User: The target is a DUF7352 domain-containing protein from Pseudomonadota.

Target sequence: MTSTVWKATLQLRDVQDITVPEGAEMLTAREQHGQVCVWFKCDPLALKVKRRIALVGTGHPAPDDARYLGSAHLDGGHLILHVFERGAS

Starting binder sequence: QRENLFAFALARNGNGNDNVAFTEEQLRRFLERKGYLKAFIEHIISSARKLAEEGLSPYDILVELAKRSKPHKQAMREFAKENYGEDIAKKLQ

In silico complex, binder last:
């Protein structure tokens, strides 16, 4: 049984659920190729569960009881989105 | 009542589709209805406002915004498709 690193590409929504292997360890969130992505370490054979992700712009209210994963810089740095996982506190 | 300058500035500018006409409020309501996050909506509206002040037609505003990033292209194509049809939407790159 071997851990691996997978990527999920996020939609530009305030809150969304992503489907990941159970027990996945959220690593970081960054921009890649014009999209907001999150990387996580997981067992690819584990059953899939939903995790809740929030995107927040600078100056907007940040979610309470959420873990910061990273920030994505879009549109040449003119749009910065901060990525949080909710329910992980 | 008093509309954003987008609507007034839409008249017959540019070498494009004269049927493309929208207000700032129409674009904002569309993006909100589609569920785009607040920061992205504010960013798009701010960018559109600046382009209108620079004299771009409504059609040219959509064209320019669509070039900024993948999410910009998706949002502008969706707006154009719903309001002006697939042929207009396909022109946004």
């Amino acid at each position: 049984m071997t851990s691996t690193v997978w990527k999920a590409t996020l939609q530009l929504r305030d809150v969304q659920d992503i489907t990941v292997p159970e027990g996945a360890e959220m690593l970081t969130a960054r921009e890649q190729h014009g999209q907001v992505c999150v990387w996580f370490k997981c067992d690819p054979l584990a059953l899939k569960v939903k995790r809740r992700i929030a995107l927040v712009g600078t100056g907007h209210p940040a979610p309470d009881d959420a873990r910061y994963l990273g920030s994505a810089h879009l549109d040449g740095g003119h749009l910065i989105l901060h990525v949080f996982e909710r329910g992980a506190s | 009542q008093r509309e954003n300058l987008f609507a007034f500035a839409l008249a017959r500018n540019g070498n494009g589709n004269d049927n493309v006409a929208f207000t700032e409020e129409q674009l904002r309501r569309f993006l909100e209805r589609k569920g785009y996050l607040k920061a992205f909506i504010e960013h798009i509206i701010s960018s559109a406002r600046k382009l209108a002040e620079e004299g771009l037609s409504p059609y040219d505003i959509l064209v320019e915004l669509a070039k900024r990033s993948k999410p910009h292209k998706q949002a502008m194509r969706e707006f154009a498709k719903e309001n002006y049809g697939e042929d207009i939407a396909k022109k946004l790159q």

All structures and binding changes here are computational predictions rather than measurements.

What does L37W do to the binder?

Advisor: Predicted binding is much weaker. The binder's Leu37 sits in a loop, makes a backbone-to-backbone hydrogen bond with target Leu12, and nestles against target Leu12, Arg13, Asp14, Leu55 and Leu81. With tryptophan, the binder cannot be placed reliably, possibly because the indole is too bulky for this site. The starting design remains the parent sequence.

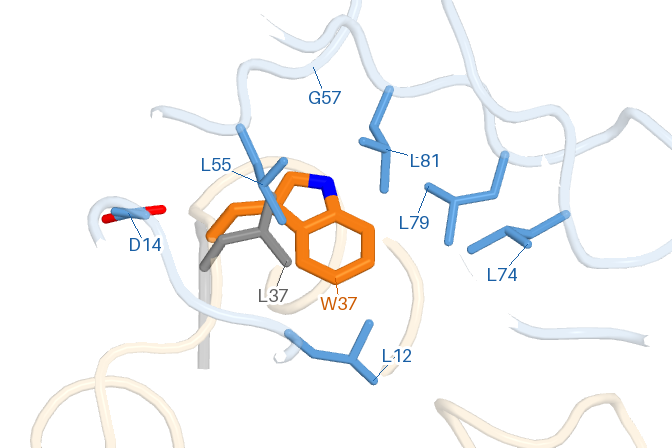
L37W near target Leu12, Asp14, Leu55 and Leu81, with the old side chain gray, the new one orange and target residues blue. The close-ups each come from a single predicted structure, whose polar contacts are dashed; the description keeps to bonds found in a majority of the models.

User: What about H43Y, in helix 3?

Advisor: This mutant ranks far lower than the parent sequence and is dropped. The binder's His43 hydrogen-bonds to target Asp75 and rests against target His78 and Leu79. Tyrosine keeps these contacts, but binder Glu42 loses its hydrogen bond to target His60, and binder His72 leaves target Asp75. The longer side chain may shift its neighbors.

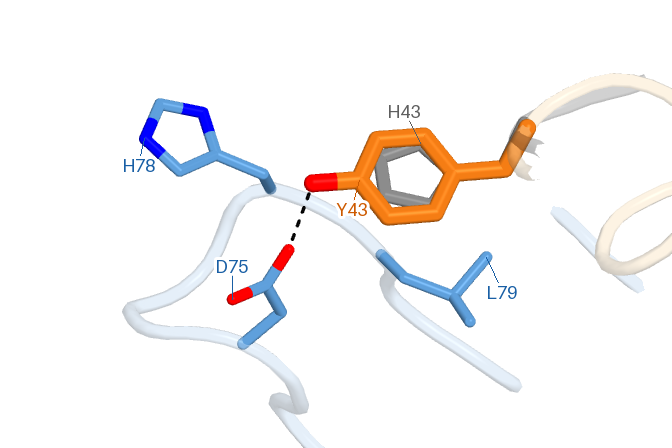
H43Y beside target Asp75, His78 and Leu79.

User: How does Y36L/R68Q fare?

Advisor: It underperforms badly in silico. The binder's loop residue Tyr36 only grazes target Leu12, whereas its Arg68, in helix 4, forms a salt bridge with target Asp75. Losing that charge is a plausible cause, but the mutant yields no trustworthy complex and the two substitutions cannot be separated.

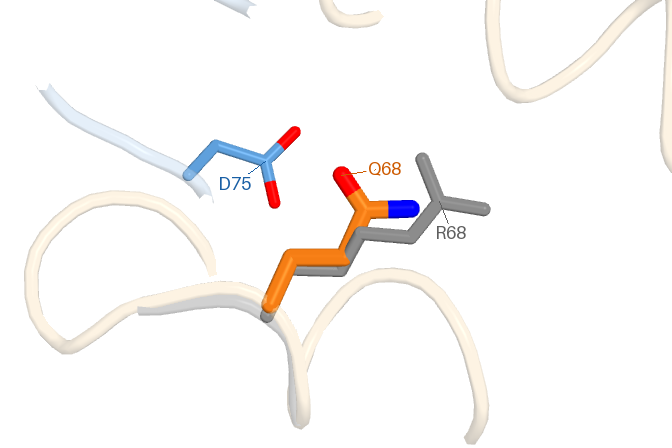
R68Q next to target Asp75.

User: And G35H, in the loop before helix 3?

Advisor: It is predicted to be tolerated, with no real gain, so the parent sequence stays. Histidine, like glycine, makes only slight contact with target Leu12 and Arg13. Hydrogen bonds from binder Lys34 to target Arg13 and from binder Glu42 to target His60 disappear at little apparent cost.

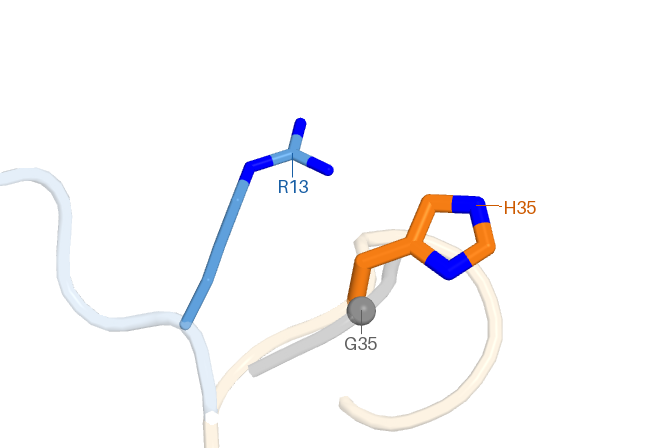
G35H with target Arg13.

User: What happens with R68I/P71K?

Advisor: The pair is predicted to be very damaging. Isoleucine cannot reproduce the salt bridge to target Asp75, and lysine puts a flexible, charged chain where the binder's Pro71, in helix 5, lies against target Leu12. Either could matter, and there is no dependable bound model to inspect.

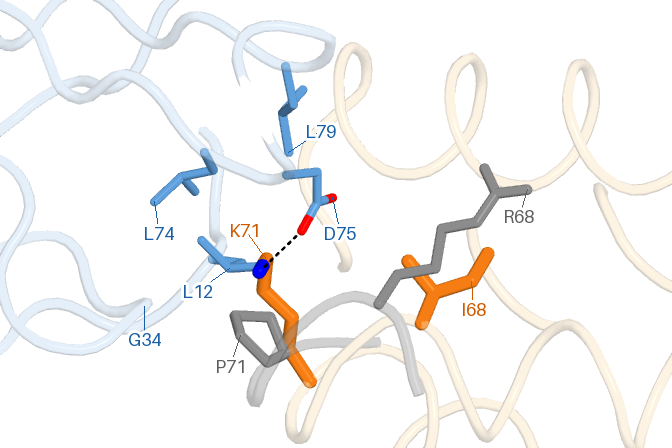
R68I/P71K among target Leu12, Gly34, Leu74, Asp75 and Leu79.

User: Where does Y36V/F40Y rank?

Advisor: It ranks lower than the parent sequence. Binder Val36 stays at the fringe of target Leu12, and binder Tyr40, in helix 3, meets target Leu12 and Leu79 just as phenylalanine does. A hydroxyl may be unwelcome among these leucines, but the contacts themselves do not explain the drop.

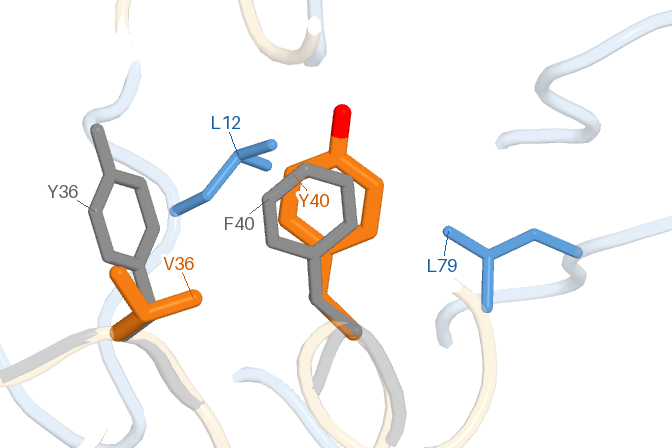
Y36V/F40Y with target Leu12 and Leu79.

User: What is the effect of E42T/R68Y?

Advisor: Predicted binding is weaker. In binder helix 3, the shorter Thr42 hardly reaches target His60, to which glutamate hydrogen-bonds. Binder Tyr68 still leans on target Asp75 but cannot pair with its charge. Both polar losses may contribute, despite added packing between binder His43 and that aspartate.

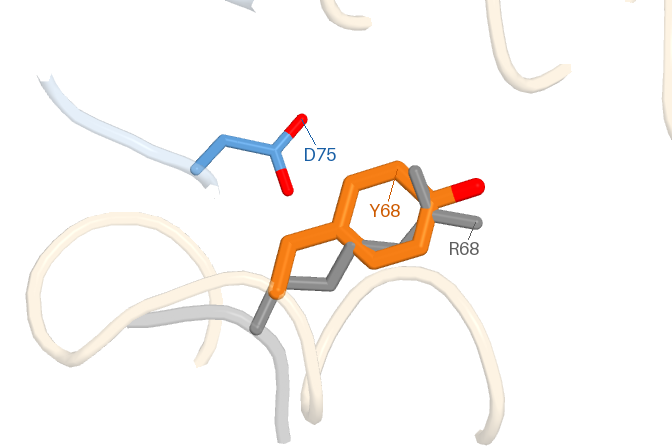
R68Y beside target Asp75.

User: How about L37I?

Advisor: It scores below the parent sequence. Isoleucine keeps the backbone hydrogen bond to target Leu12 and reaches target Val56, but gives up packing against target Arg13, Asp14 and Leu81. The binder's Lys38 also trades its salt bridge with target Asp14 for contact with target His60. Hydrophobicity alone therefore seems insufficient to define a good fit here.

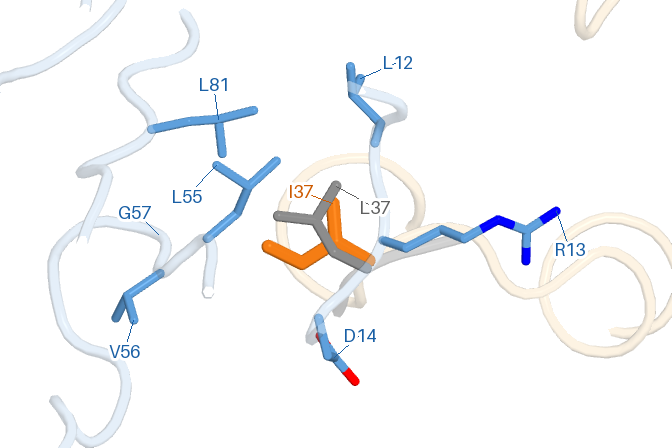
L37I amid target Leu12, Arg13, Asp14, Leu55, Val56 and Leu81.

User: What does L37F/E42K give?

Advisor: It scores far below the parent sequence, and no convincing complex emerges. Phenylalanine may crowd the site around target Leu12 and Leu55, as suspected for tryptophan. However, the mutant also reverses the charge facing target His60, so neither substitution can be blamed alone.

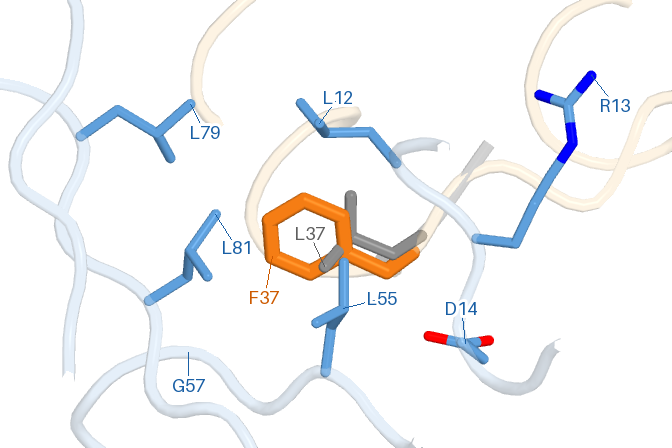
L37F near target Leu12, Arg13, Asp14, Leu55 and Leu81.

User: And Y36I by itself?

Advisor: Predicted binding is essentially unchanged, and the starting design is still the parent sequence. Isoleucine skims target Leu12 much as tyrosine does, while binder Lys70 loses contact with target Gln35. The aromatic ring at binder position 36 appears dispensable.

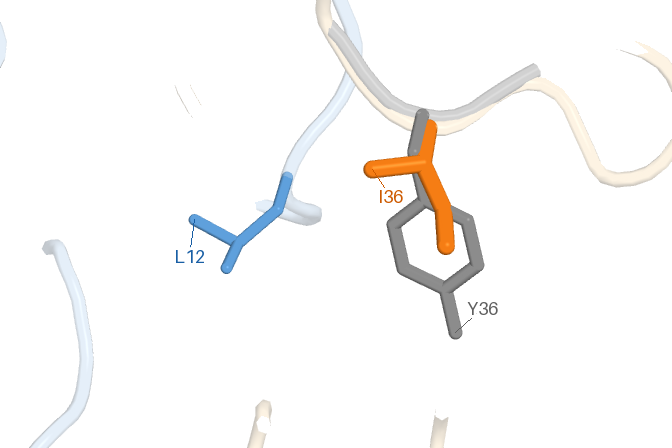
Y36I next to target Leu12.

User: What happens with R68K/H72F?

Advisor: Predicted binding is much stronger, and this mutant becomes the parent sequence. Binder Lys68 preserves the salt bridge to target Asp75. In helix 5, binder Phe72 only brushes target Asp75 and Leu79, whereas histidine lies against the aspartate. Binder Pro71 gains packing with target Gly34 and Gln35, while binder Phe40 loses it with target Leu79. Helix 5 may settle more favorably, but the gain cannot be assigned to either substitution.

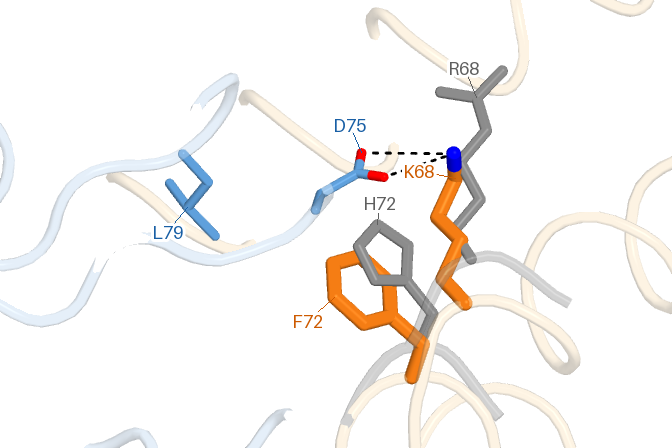
R68K/H72F with target Asp75 and Leu79.

User: How does G35H behave in this background?

Advisor: It ranks about level with the new parent sequence and is not kept. Histidine again stays peripheral to target Leu12 and Arg13. Binder Tyr36 gains contact with target Leu12, and binder Lys34 loses its backbone hydrogen bond to target Arg13.

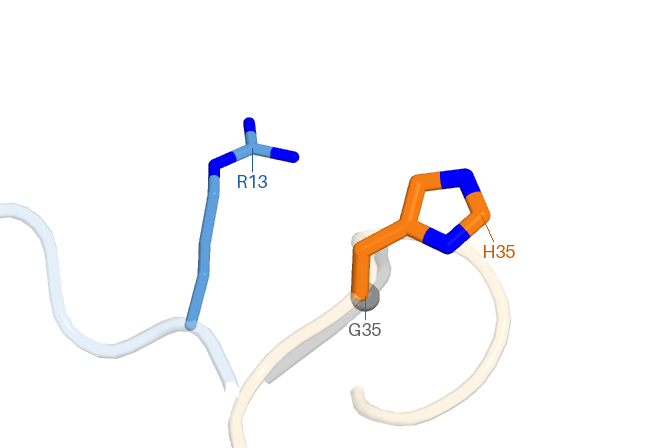
G35H beside target Arg13.

User: What about F40M/F72Y?

Advisor: It underperforms by a wide margin in silico. Binder Met40 still meets target Leu12, and binder Tyr72 now rests on target Asp75, so the contacts offer no clear explanation. Losing a rigid ring at position 40 or adding a hydroxyl at position 72 could each be costly.

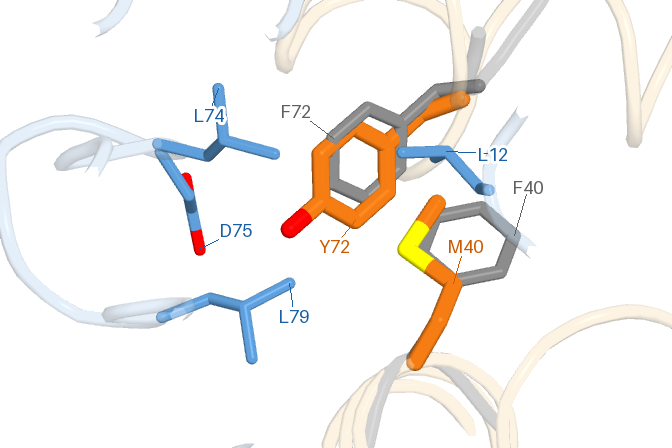
F40M/F72Y among target Leu12, Leu74, Asp75 and Leu79.

User: How does K38V/K70V compare?

Advisor: It scores about the same, leaving the parent sequence in place. In helix 3, binder Val38 lacks lysine's salt bridge to target Asp14, but hydrogen-bonds to that residue through its backbone and touches target His60. In helix 5, binder Val70 maintains the packing with target Gln35. Neither positive charge looks essential.

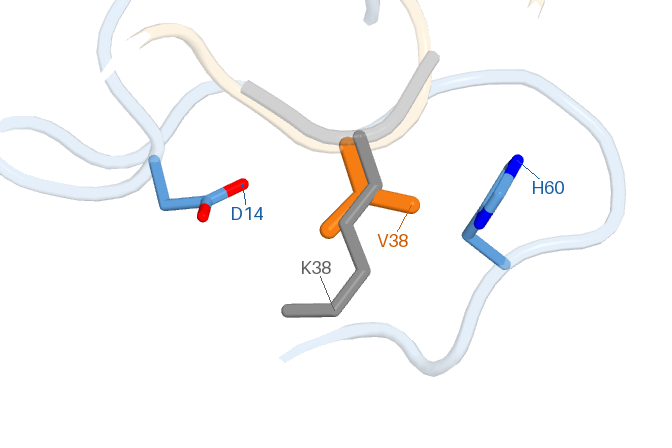
K38V with target Asp14 and His60.

User: And F40W/H43S?

Advisor: This combination is predicted to be severely damaging, and its bound arrangement is uncertain. Serine is probably too short to replace binder His43 against target Asp75, His78 and Leu79, while tryptophan adds bulk beside target Leu12. This mutant alone cannot distinguish those effects.

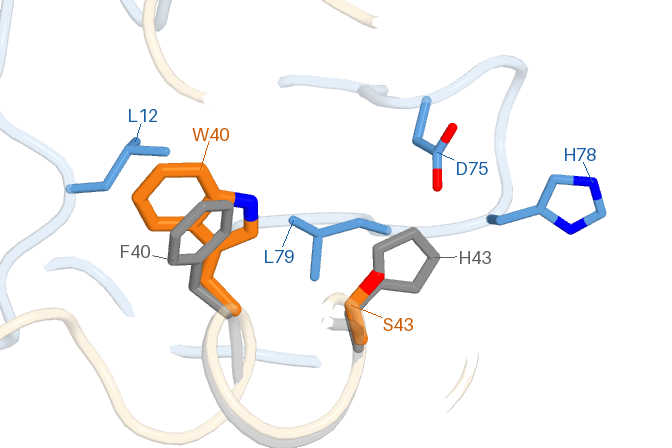
F40W/H43S near target Leu12, Asp75, His78 and Leu79.

User: What does K34Q, in helix 2, do?

Advisor: It is predicted to be neutral and is not carried forward. Binder residue 34 hydrogen-bonds to target Arg13 through its backbone, which glutamine can supply as readily as lysine.

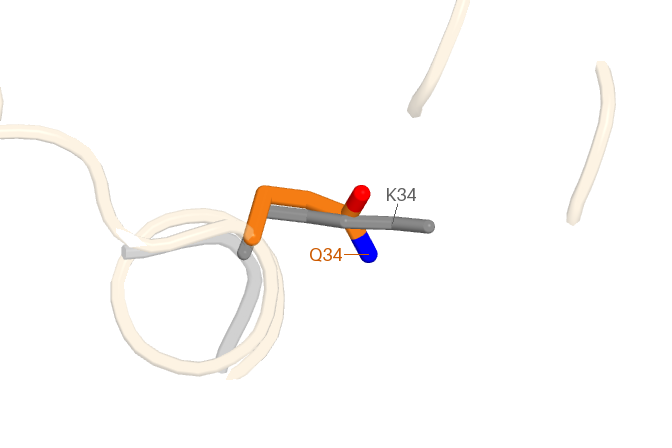
Close-up of K34Q in the binder.

User: Where does L37V/F40W land?

Advisor: It ranks alongside the parent sequence without replacing it. Binder Val37 keeps the backbone bond to target Leu12 but no longer lies against target Arg13 and Asp14, while binder Trp40 spans target Leu12 and Leu79. Target Asp14 gains a backbone hydrogen bond with binder Gly35 and loses its salt bridge with binder Lys38. Tryptophan can thus fit at position 40, casting suspicion on H43S in the earlier pair, although the smaller valine may be making room here.

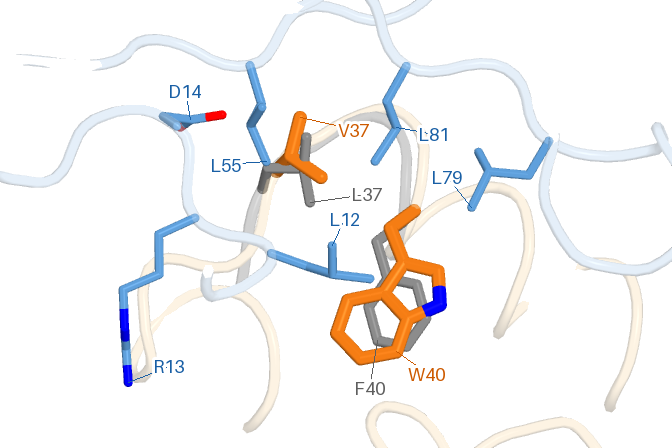
L37V/F40W amid target Leu12, Asp14, Leu55, Leu79 and Leu81.

User: What about L37N?

Advisor: It outperforms the parent sequence in silico and takes its place. Binder Asn37 retains the backbone bond to target Leu12 and the packing with target Leu12 and Arg13. It gives up leucine's other packing, but hydrogen-bonds to target Asp14 and the backbone of target Leu55. Binder Phe40 also regains target Leu79. A compact amide apparently satisfies polar groups that a hydrocarbon can only cover.

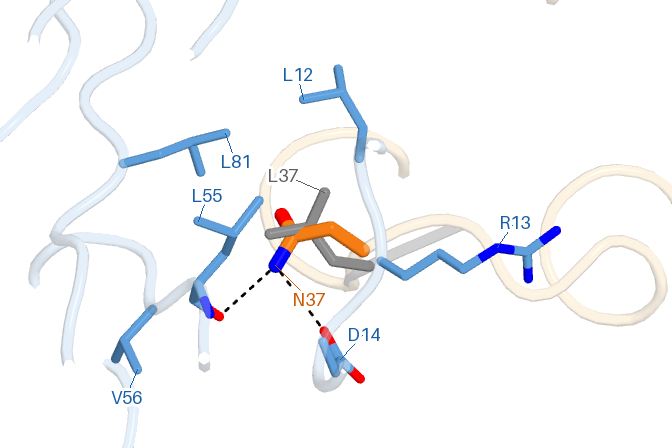
L37N among target Leu12, Arg13, Asp14, Leu55, Val56 and Leu81.

User: How does N37L/K70E fare?

Advisor: Predicted binding is weaker, so the parent sequence stands. Leucine recovers its former packing but forfeits asparagine's hydrogen bonds to target Asp14 and Leu55, and binder Phe40 again loses target Leu79. Binder Glu70 still contacts target Gln35. Undoing L37N could account for the decline, leaving the effect of K70E unresolved.

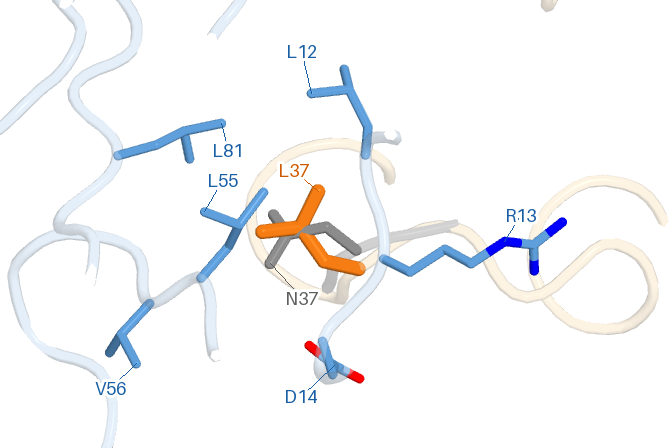
N37L with target Leu12, Arg13, Asp14, Leu55, Val56 and Leu81.

User: Which design is best overall, and what does this target want from a binder?

Advisor: The L37N/R68K/H72F mutant ranks highest, far above the starting design, and its interface is predicted with confidence.

Final binder sequence: QRENLFAFALARNGNGNDNVAFTEEQLRRFLERKGYNKAFIEHIISSARKLAEEGLSPYDILVELAKKSKPFKQAMREFAKENYGEDIAKKLQ

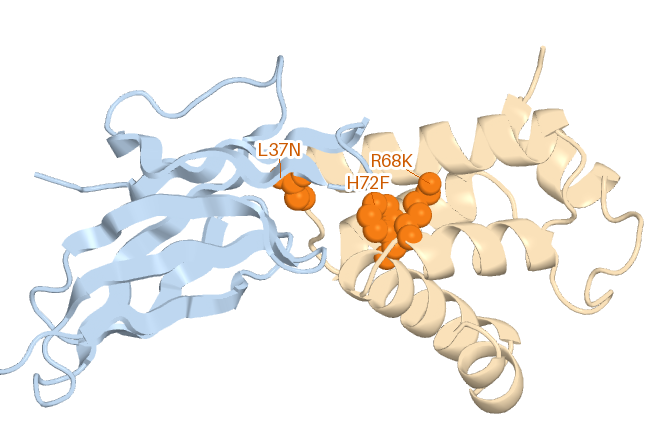
The whole final complex, with the target pale blue, the binder pale orange and the side chains of L37N/R68K/H72F as orange spheres.

The predictions favor a compact residue at binder position 37 whose backbone pairs with target Leu12. Asparagine does best among those tried, probably because it also hydrogen-bonds to target Asp14 and the backbone of target Leu55. Nearby, binder position 40 suits a hydrophobic aromatic ring against target Leu12 and Leu79: phenylalanine, or tryptophan when accompanied by binder Val37.

Around target Asp75, they favor histidine at binder position 43 and a positive charge at 68, with Lys68 and Phe72 together giving the largest predicted gain. Binder Pro71 supplies packing against target Leu12, Gly34 and Gln35. Binder positions 34, 35, 36, 38 and 70 appear more permissive.

The predictions argue against large aromatics at binder position 37 and tyrosine at 43. Less certainly, because the evidence comes from paired substitutions, they also discourage removing the charge at 68, shrinking His43, replacing Glu42 or Pro71, and introducing methionine at 40 or tyrosine at 40 or 72.